User: How does a nanobody grip a sheet whose exposed hydrophobic side chains lie among polar and charged ones? The target is a Cyclobacteriaceae secretion system C-terminal sorting domain-containing protein, possibly just one domain of it.

Target: MVYPNPSISEFNVKTEYKGKMDINFISLDTEYKKLITSISSEEKVNIENIPKGNYWIIITIEGDTVYKTRWVKNE

Starting nanobody: QLQLVESGGGLVQAGGSLRLSCTASGSADFMGWFRQGPGKEREFVAVIDKDDDETYYVDSVKGRFTISRDNAKNTLYLQMNSLKSEDTAVYYCAAWTYYKNIVKKYWGKGTRVTVSS

The two are predicted to dock like this:
Amino acid sequence: MVYPNPSISEFNVKTEYKGKMDINFISLDTEYKKLITSISSEEKVNIENIPKGNYWIIITIEGDTVYKTRWVKNE
Amino acid sequence: QLQLVESGGGLVQAGGSLRLSCTASGSADFMGWFRQGPGKEREFVAVIDKDDDETYYVDSVKGRFTISRDNAKNTLYLQMNSLKSEDTAVYYCAAWTYYKNIVKKYWGKGTRVTVSS
């Protein structure tokens, strides 16, 4: 689970998984995409440079997709 | 590498319906529709996920437009009902492929929809 949604400044992943994950931000509105690697559960993720808009979030473990959701960056 | 070909655009009176199609040359993880009206930036319309058919629409088309796909034909559809003059635009098919943290996005050439009042 990702929260908050929508987000302004915080992005967190809540899961029982204890290892490291990669987070793909894929814009639905533009060509923007970003990969943030090696994130653990409930670690705050820096989204300061992610533009406002609508996104698909894809979370992977060792390159394999384990979670997908829609997410909104509000500012 | 992935090619997208739209069809189904045309001239229609306000209140009418059109169905757009987009045939892809291969499989994609997400597919969607965008549109660009006269003098405007291209805007998101709708998207559908390959795996669970989860959909998302821009508010201005909710209840009027329906996105769907036929995976056997690699074809994406947009059923447009209750058309309004502000729906006039070139409609673009988009597809995203995702593999091992690599994301690629592809665009079609567009199909023109004109809604007359």
């Amino acid at each position: 689970m990702v929260y908050p949604n929508p987000s302004i400044s915080e992005f967190n992943v809540k899961t029982e998984y204890k290892g490291k994950m990669d987070i793909n931000f894929i814009s639905l509105d533009t060509e923007y995409k970003k990969l943030i690697t090696s994130i653990s559960s409930e670690e705050k993720v820096n989204i300061e440079n992610i533009p406002k808009g609508n996104y698909w979030i894809i979370i992977t473990i060792e390159g394999d997709t384990v979670y997908k959701t829609r997410w909104v960056k509000n500012e | 590498q992935l090619q997208l070909v739209e069809s189904g655009g045309g001239l229609v009176q306000a209140g009418g319906s059109l169905r757009l199609s987009c045939t892809a040359s291969g499989s994609a993880d997400f597919m969607g529709w965008f549109r660009q009206g006269p003098g405007k930036e291209r805007e998101f319309v709708a998207v559908i996920d390959k795996d669970d058919d989860e959909t998302y629409y821009v508010d201005s088309v909710k209840g009027r437009f329906t996105i769907s796909r036929d995976n056997a034909k690699n074809t994406l559809y947009l059923q447009m009902n209750s058309l309004k003059s502000e729906d006039t635009a070139v409609y673009y098919c988009a597809a995203w492929t995702y593999y091992k943290n690599i994301v690629k996005k592809y665009w079609g050439k567009g199909t023109r929809v004109t809604v007359s009042s």

Reply: It has to cover greasy surface while offering partners to any polar groups it takes away from water. All structures here, and all verdicts on binding, are computed rather than measured. Numbering runs sequentially along each chain, with no antibody scheme, and "the parent" means the best design so far.

User: Binder Asn101 hydrogen-bonds to target Asp22, Asn24 and Thr60 and rests against Leu35. If N101F were the only difference from the parent, would binding remain the same?

Reply: No, it is predicted to decrease, and the mutant finds no reliable binding position. A phenyl ring cannot make those hydrogen bonds, which probably makes it a poor match for this polar patch.

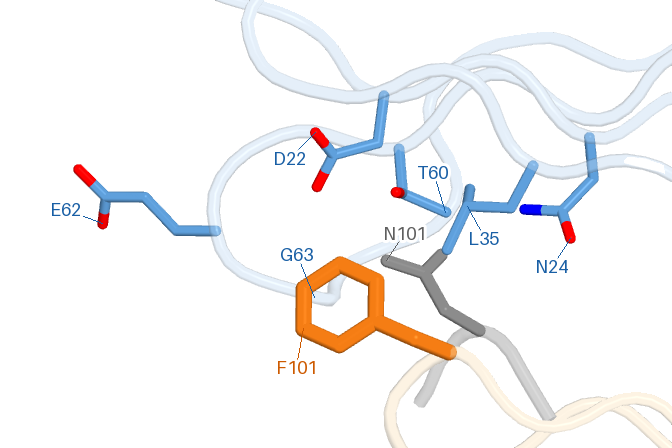
N101F is shown with the old side chain in gray, the new in orange, and target residues including Asp22, Asn24 and Thr60 in blue. In every panel, a dashed line is a polar contact in that particular model; the discussion ignores those that don't recur across predictions.

User: Binder Val103 touches target Ile26 and makes a backbone hydrogen bond with Lys33. Could V103Y give a tighter hold?

Reply: No, the predicted hold is looser, and the docking is uncertain. Tyrosine may be too large where the chains approach so closely.

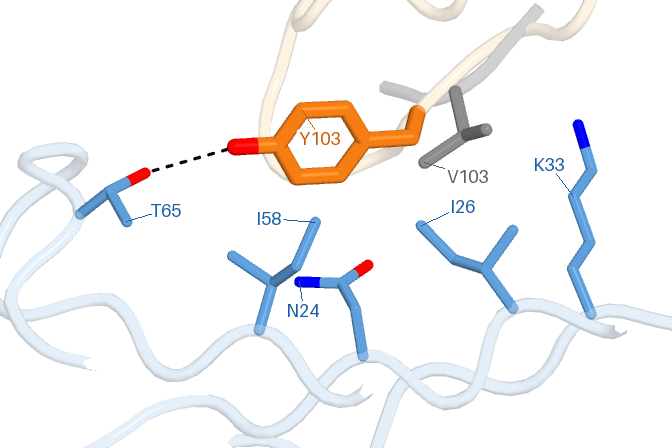
V103Y is shown near target Ile26 and Lys33.

User: Binder Glu54 only grazes target Trp56 and Arg70. E54A: good idea or bad idea for binding?

Reply: Neither, really. Predicted binding holds steady, so the parent stays. Alanine makes no lasting contact, and binder Phe30 loses touch with target Ile58. The glutamate seems to contribute little.

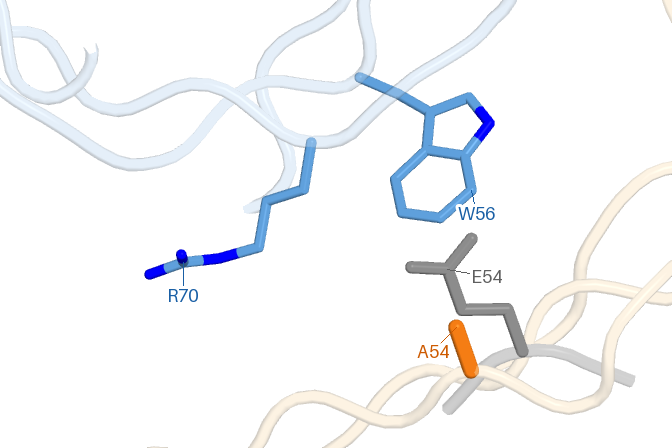
E54A is shown near target Trp56 and Arg70.

User: Binder Val47 sits against target Leu28 and Trp56. Does V47K make this a weaker binder?

Reply: Yes, a weaker one in the prediction, with no dependable placement. The likely cost is pushing a long, charged side chain into a hydrophobic contact.

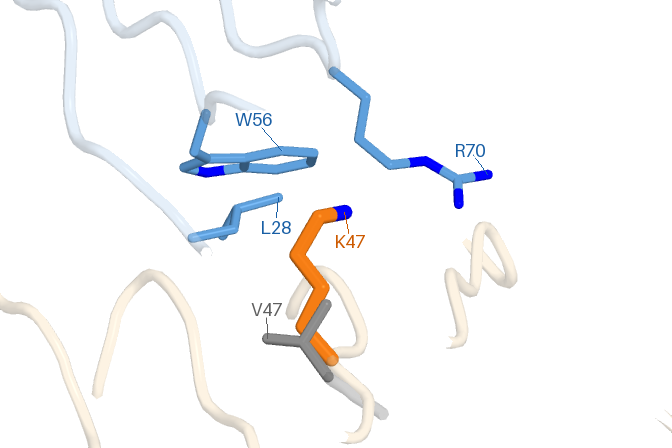
V47K is shown with target Leu28, Trp56 and Arg70.

User: Back to binder Glu54, at the fringe of target Trp56 and Arg70. Does E54K retain, exceed or fall short of the parent's binding?

Reply: It retains it, as modelled, and is not carried forward. Lysine just brushes target Trp56. Tolerance of a charge reversal suggests that this side chain mostly faces water.

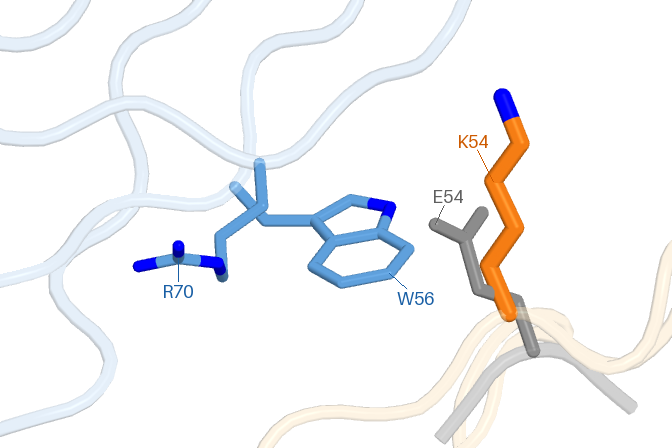
E54K is shown beside target Trp56 and Arg70.

User: Binder Asp51 forms a salt bridge with target Lys68, and Tyr56 contacts target Leu28, Asn54 and Arg70. Binder Asn101 bonds to the polar patch, while Lys105 skims target Thr30 and Glu31. Is the binder worse after D51E+Y56E+N101Q+K105R?

Reply: Yes, it is expected to bind worse, and no clear complex emerges. Losing the tyrosine ring or lengthening the amide at 101 could be responsible, but the substitutions cannot be judged separately.

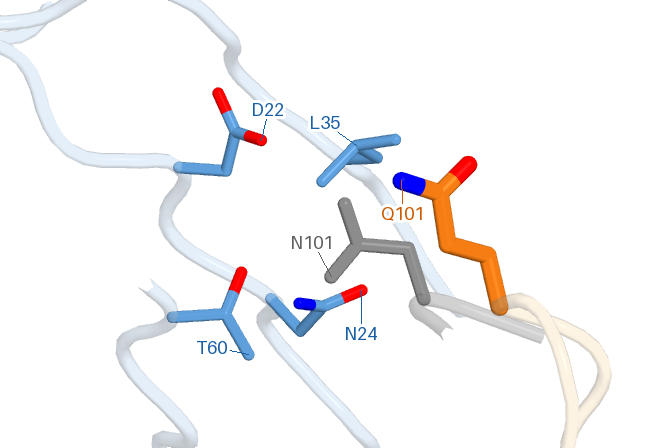
N101Q is shown with target Asp22, Asn24, Leu35 and Thr60.

User: Binder Tyr98 lies on target Asn24, Ile58 and Thr60, hydrogen-bonding to that asparagine. With Y98F as the only difference, would binding remain the same?

Reply: No, it is predicted to increase, and this mutant becomes the parent. Phe98 gives up the hydrogen bond, keeps the packing and adds target Ile26, while binder Val103 gains packing against target Lys33. A plain ring probably suits the isoleucines better than one carrying a hydroxyl, which is costly to strip of water.

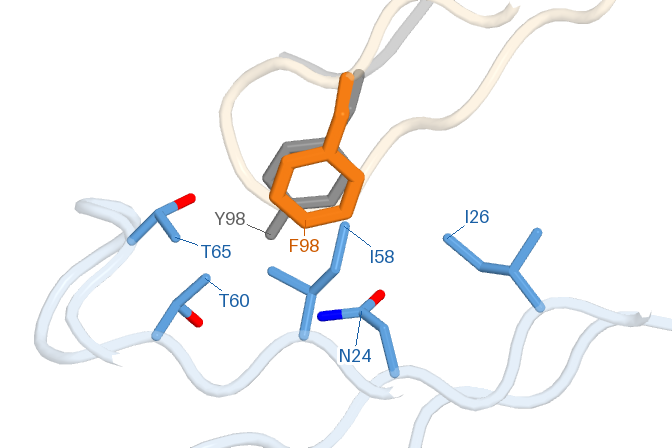
Y98F is shown among target Asn24, Ile26, Ile58 and Thr60.

User: Binder Phe30 now touches target Trp56, Ile58 and Lys68, and Tyr56 meets target Leu28, Asn54 and Arg70. Binder Phe98 covers the isoleucines, and Asn101 the polar patch. Could F30S+Y56F+F98L+N101G tighten the hold?

Reply: No, the computed hold is far looser, without a credible docking arrangement. Shrinking several interface side chains presumably sacrifices both packing and hydrogen bonds, though no single substitution can be blamed.

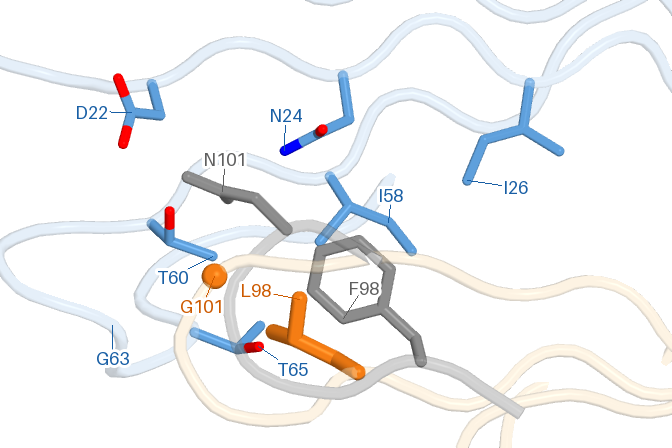
F98L+N101G is shown with target Asp22, Asn24, Ile26, Ile58 and Thr60.

User: In this parent, binder Lys105 forms a salt bridge with target Glu31. K105E: good idea or bad idea?

Reply: Bad idea; predicted binding drops sharply, and the binder's placement becomes uncertain. The substitution likely turns an attraction into repulsion between carboxylates.

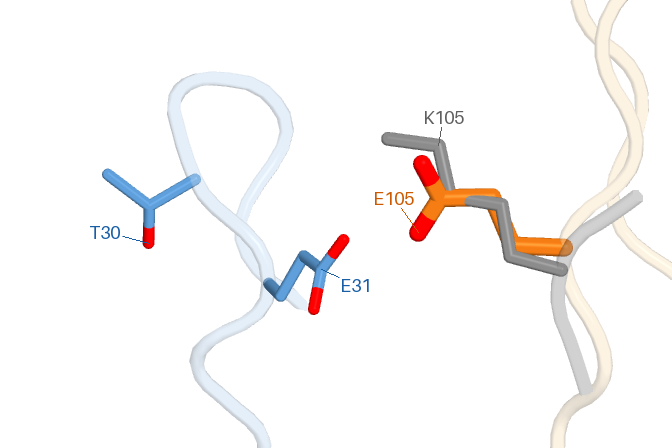
K105E is shown near target Thr30 and Glu31.

User: Binder Glu54 has no persistent target contact at this point. Does E54N weaken the binder?

Reply: It is predicted to be no weaker, just equivalent, so the parent stays. The asparagine lightly touches target Trp56 and Lys68, while binder Asp51 loses its salt bridge to that lysine. Position 54 again looks permissive.

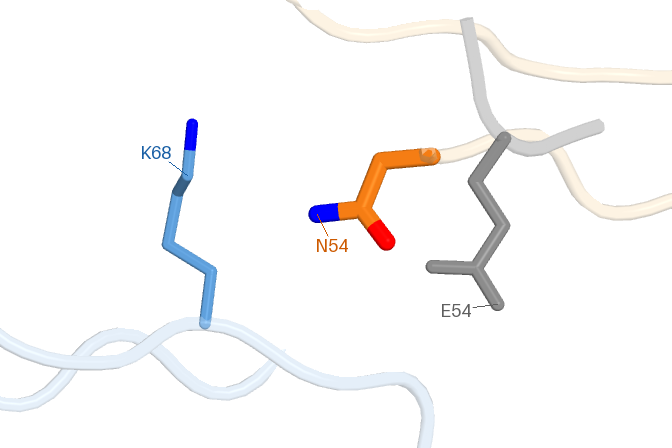
E54N is shown near target Lys68.

User: Binder Asp29, Lys50 and Glu54 have no stable partners on the target, while Val103 lies against target Ile26 and Lys33. Does D29F+K50D+E54N+V103S retain, exceed or fall short of the parent's binding?

Reply: It exceeds it in the prediction and becomes the parent. Binder Phe29 reaches target Ile58, Thr65 and Lys68, and Asp50 forms a salt bridge with that lysine. Binder Asn54 grazes the target, and Ser103 keeps the Ile26 contact and the backbone bond with Lys33. Binder Asp49 still touches target Lys68 but loses that salt bridge and its contact with target Trp56.

Added hydrophobic cover and an acid replacing a base near the lysine are plausible causes. Only E54N has a result on its own, a neutral one, so the credit belongs to the group.

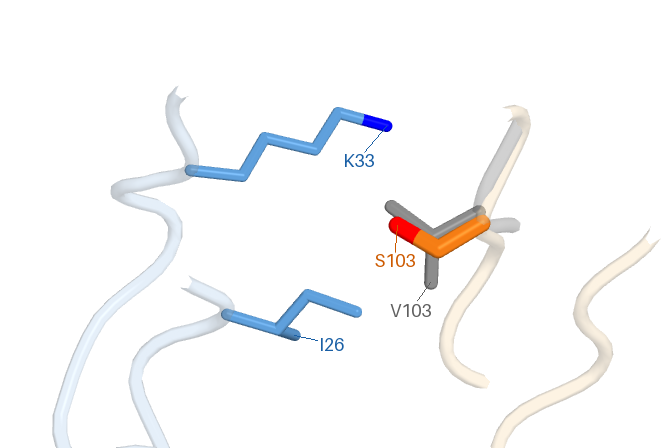
V103S is shown with target Ile26 and Lys33.

User: Binder Phe30 and Phe98 cover the surface around target Ile58, Tyr56 leans on target Arg70, and Ser103 meets target Ile26 and Lys33. Is binding worse after F30V+Y56W+F98R+S103A?

Reply: Yes, far worse as computed, with no trustworthy structure of the complex. Arginine's charge against the isoleucines is one suspect, and the lost ring at 30 is another.

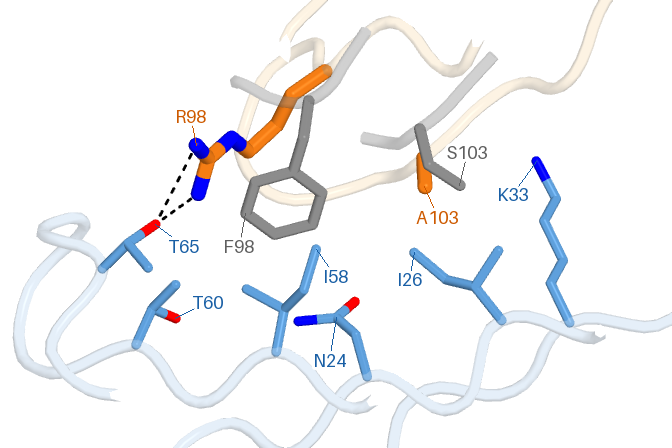
F98R+S103A is shown with target Asn24, Ile26, Lys33 and Ile58.

User: Binder Trp96 rests on target Leu28. If W96L were the only change, would binding stay the same?

Reply: No, it is expected to decrease. Leu96 touches target Ile26 and Trp56 instead, and binder Lys105 gains a hydrogen bond to the backbone of target Ser27. These apparently do not make up for the broad indole over Leu28.

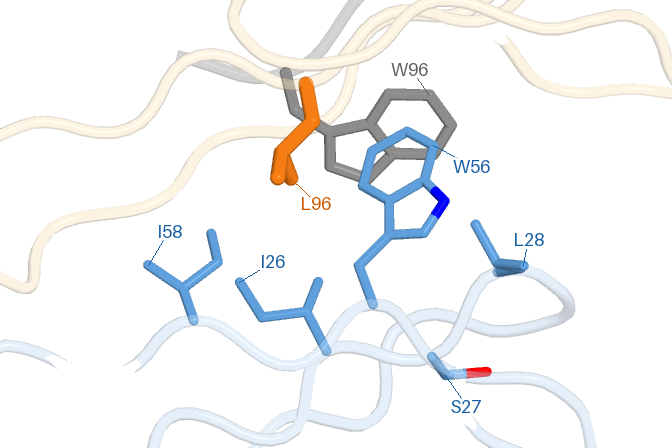
W96L is shown with target Ile26, Ser27, Leu28 and Trp56.

User: Binder Asp51 pairs its charge with target Lys68. Could D51W give a tighter hold?

Reply: No, the modelled hold is looser. Tryptophan lies against the lysine without a salt bridge, and binder Asp49 loses its contact there. The missing charge, the added bulk or both may unsettle this acidic cluster.

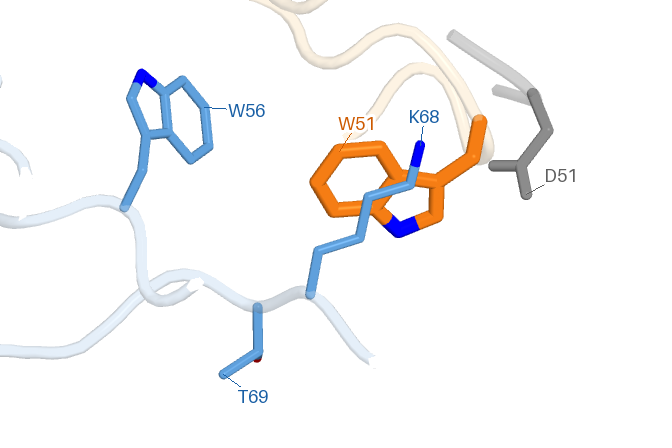
D51W is shown with target Trp56, Lys68 and Thr69.

User: Binder Asn54 skims target Trp56 and Lys68, and binder Thr55 has no lasting contact. Binder Phe98 covers target Asn24, Ile26, Ile58 and Thr60, while Lys100 touches target Gly63 and pairs with Asp64. N54Q+T55I+F98L+K100R: good idea or bad idea?

Reply: Bad idea; predicted binding drops. Gln54 rests on target Trp56, and Ile55 has no steady partner. Leu98 keeps only target Ile58, and Arg100 loses the salt bridge, merely brushing target Glu62 and Gly63. The losses at 98 and 100 are the likeliest causes, though neither is isolated.

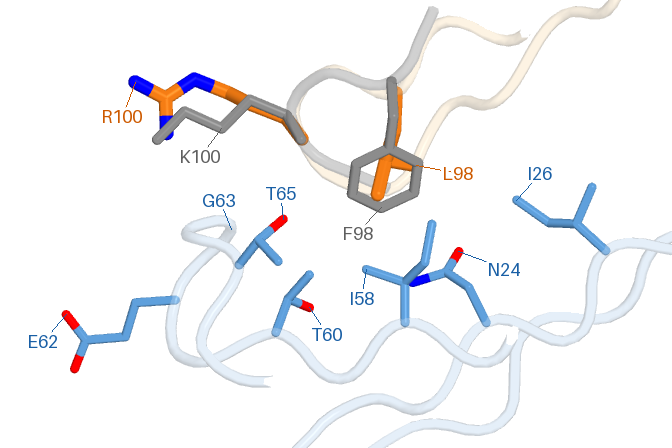
F98L+K100R is shown with target Ile26, Ile58, Glu62 and Gly63.

User: Binder Phe98 still spans target Asn24, Ile26, Ile58 and Thr60 in the parent. Does F98T alone make a weaker binder?

Reply: Yes, a much weaker one, by prediction. Threonine reaches only target Ile58, which suggests that covering these neighboring strands takes a broad ring.

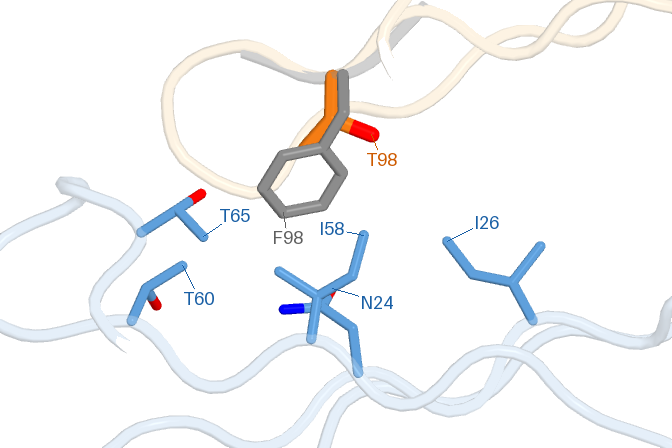
F98T is shown among target Asn24, Ile26, Ile58 and Thr60.

User: Binder Asn101 hydrogen-bonds to target Asp22, Asn24 and Thr60 and touches Leu35. Does N101L retain, exceed or fall short of the parent's binding?

Reply: It is computed to fall far short. Leucine keeps only packing against target Thr60, and binder Lys100 loses its hold on target Gly63 and Asp64. Since leucine is close to asparagine in size, the amide's hydrogen bonds are probably what matters, perhaps also steadying the loop.

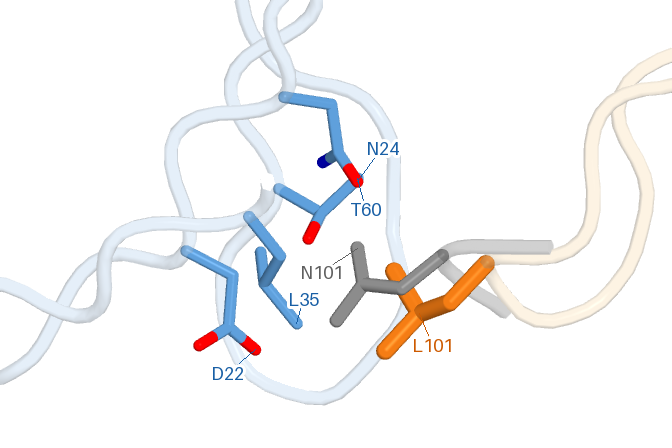
N101L is shown with target Asp22, Asn24, Leu35 and Thr60.

User: Binder Thr55 makes no sustained contact with the target. Is the binder worse after T55I alone?

Reply: No, it is predicted to bind better, and this mutant becomes the parent. Ile55 makes no sustained contact either, so its own contacts do not explain the gain. Binder Asp49 regains its salt bridge with target Lys68, and binder Asn54 hydrogen-bonds to that lysine's backbone, hinting at an indirect effect on loop shape. The accompanying substitutions apparently masked this benefit earlier.

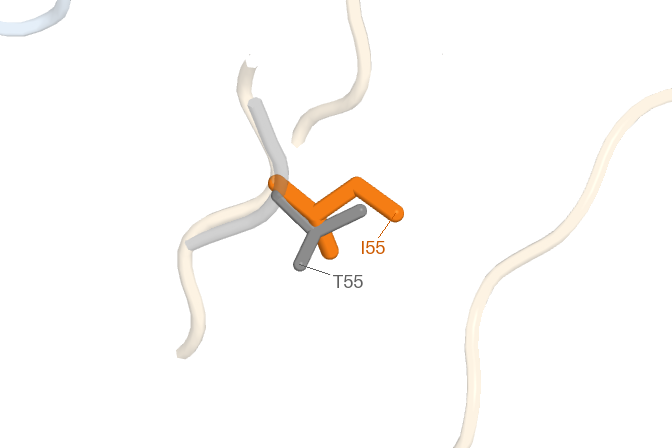
T55I is shown with no target residue close enough to draw.

User: Binder Phe29 touches target Ile58, Thr65 and Lys68, and Asp51 pairs with that lysine. Binder Asn54 meets target Trp56 and the Lys68 backbone, and Lys100 meets target Gly63 and Asp64. Would binding remain the same with F29M+D51S+N54Q+K100R?

Reply: Yes, about the same in the prediction, so the parent stays. Met29 keeps target Thr65 and Lys68 but loses Ile58, and Ser51 only grazes the lysine. Gln54 lies against target Trp56, Lys68 and Thr69, hydrogen-bonding to the last. Arg100 this time keeps the lysine's contacts and adds a bond to the backbone of target Glu62. Gains and losses may cancel.

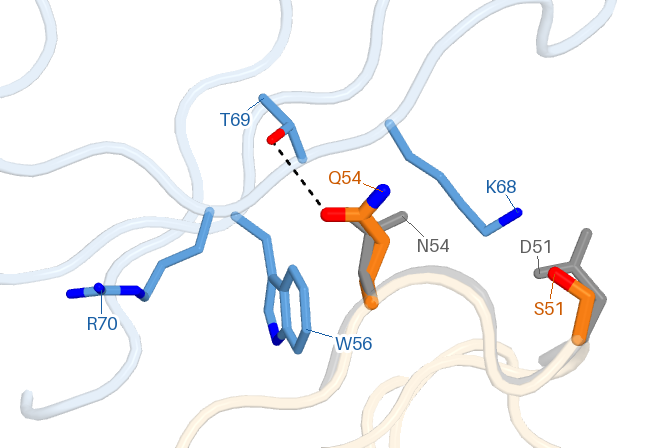
N54Q+D51S is shown with target Trp56, Lys68, Thr69 and Arg70.

User: Which design is best overall?

Reply: The one carrying D29F+K50D+E54N+T55I+Y98F+V103S. Its predicted binding is far better than the starting nanobody's, with moderate confidence in the modelled interface.

Final nanobody: QLQLVESGGGLVQAGGSLRLSCTASGSAFFMGWFRQGPGKEREFVAVIDDDDDNIYYVDSVKGRFTISRDNAKNTLYLQMNSLKSEDTAVYYCAAWTFYKNISKKYWGKGTRVTVSS

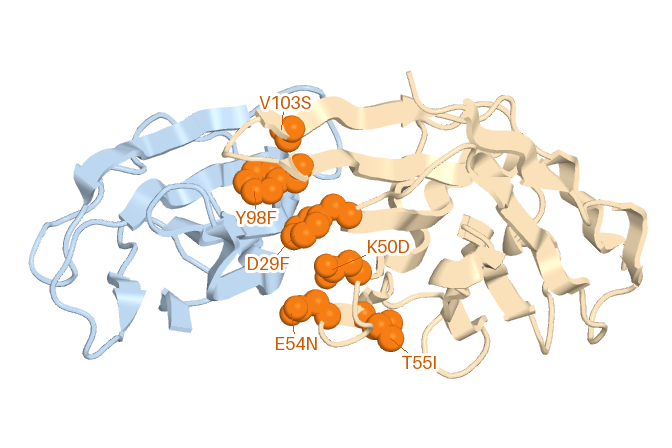
The whole final complex is shown with the target in pale blue, the binder in pale orange, and side chains that differ from the start as orange spheres.

User: So what does this target want from a binder?

Reply: The predictions favor hydrophobic cover over target Ile26, Leu28, Trp56 and Ile58. Single substitutions support binder Phe98, Trp96 and Val47, with phenylalanine preferred over tyrosine at 98. Binder Phe29, Phe30, Phe34 and Tyr56 extend that cover, though their individual worth is untested. Next to it, the predictions favor the small amide of Asn101, bonded to target Asp22, Asn24 and Thr60.

Around the edge, they favor complementary charge: acids at binder 49 to 51 facing target Lys68, a base at 100 facing target Asp64, and lysine at 105 near target Glu31. Not every pairing looks essential, since Ser51 is tolerated in combination and Lys105 ends up bonded to the backbone of target Leu28. Binder position 54 accepts varied side chains, 103 accommodates valine or serine, and isoleucine at 55 seems to help indirectly.

They disfavor hydrophobic replacements at 101, smaller side chains at 96 or 98, lysine at 47, bulky rings at 51 or 103, and an acid at 105.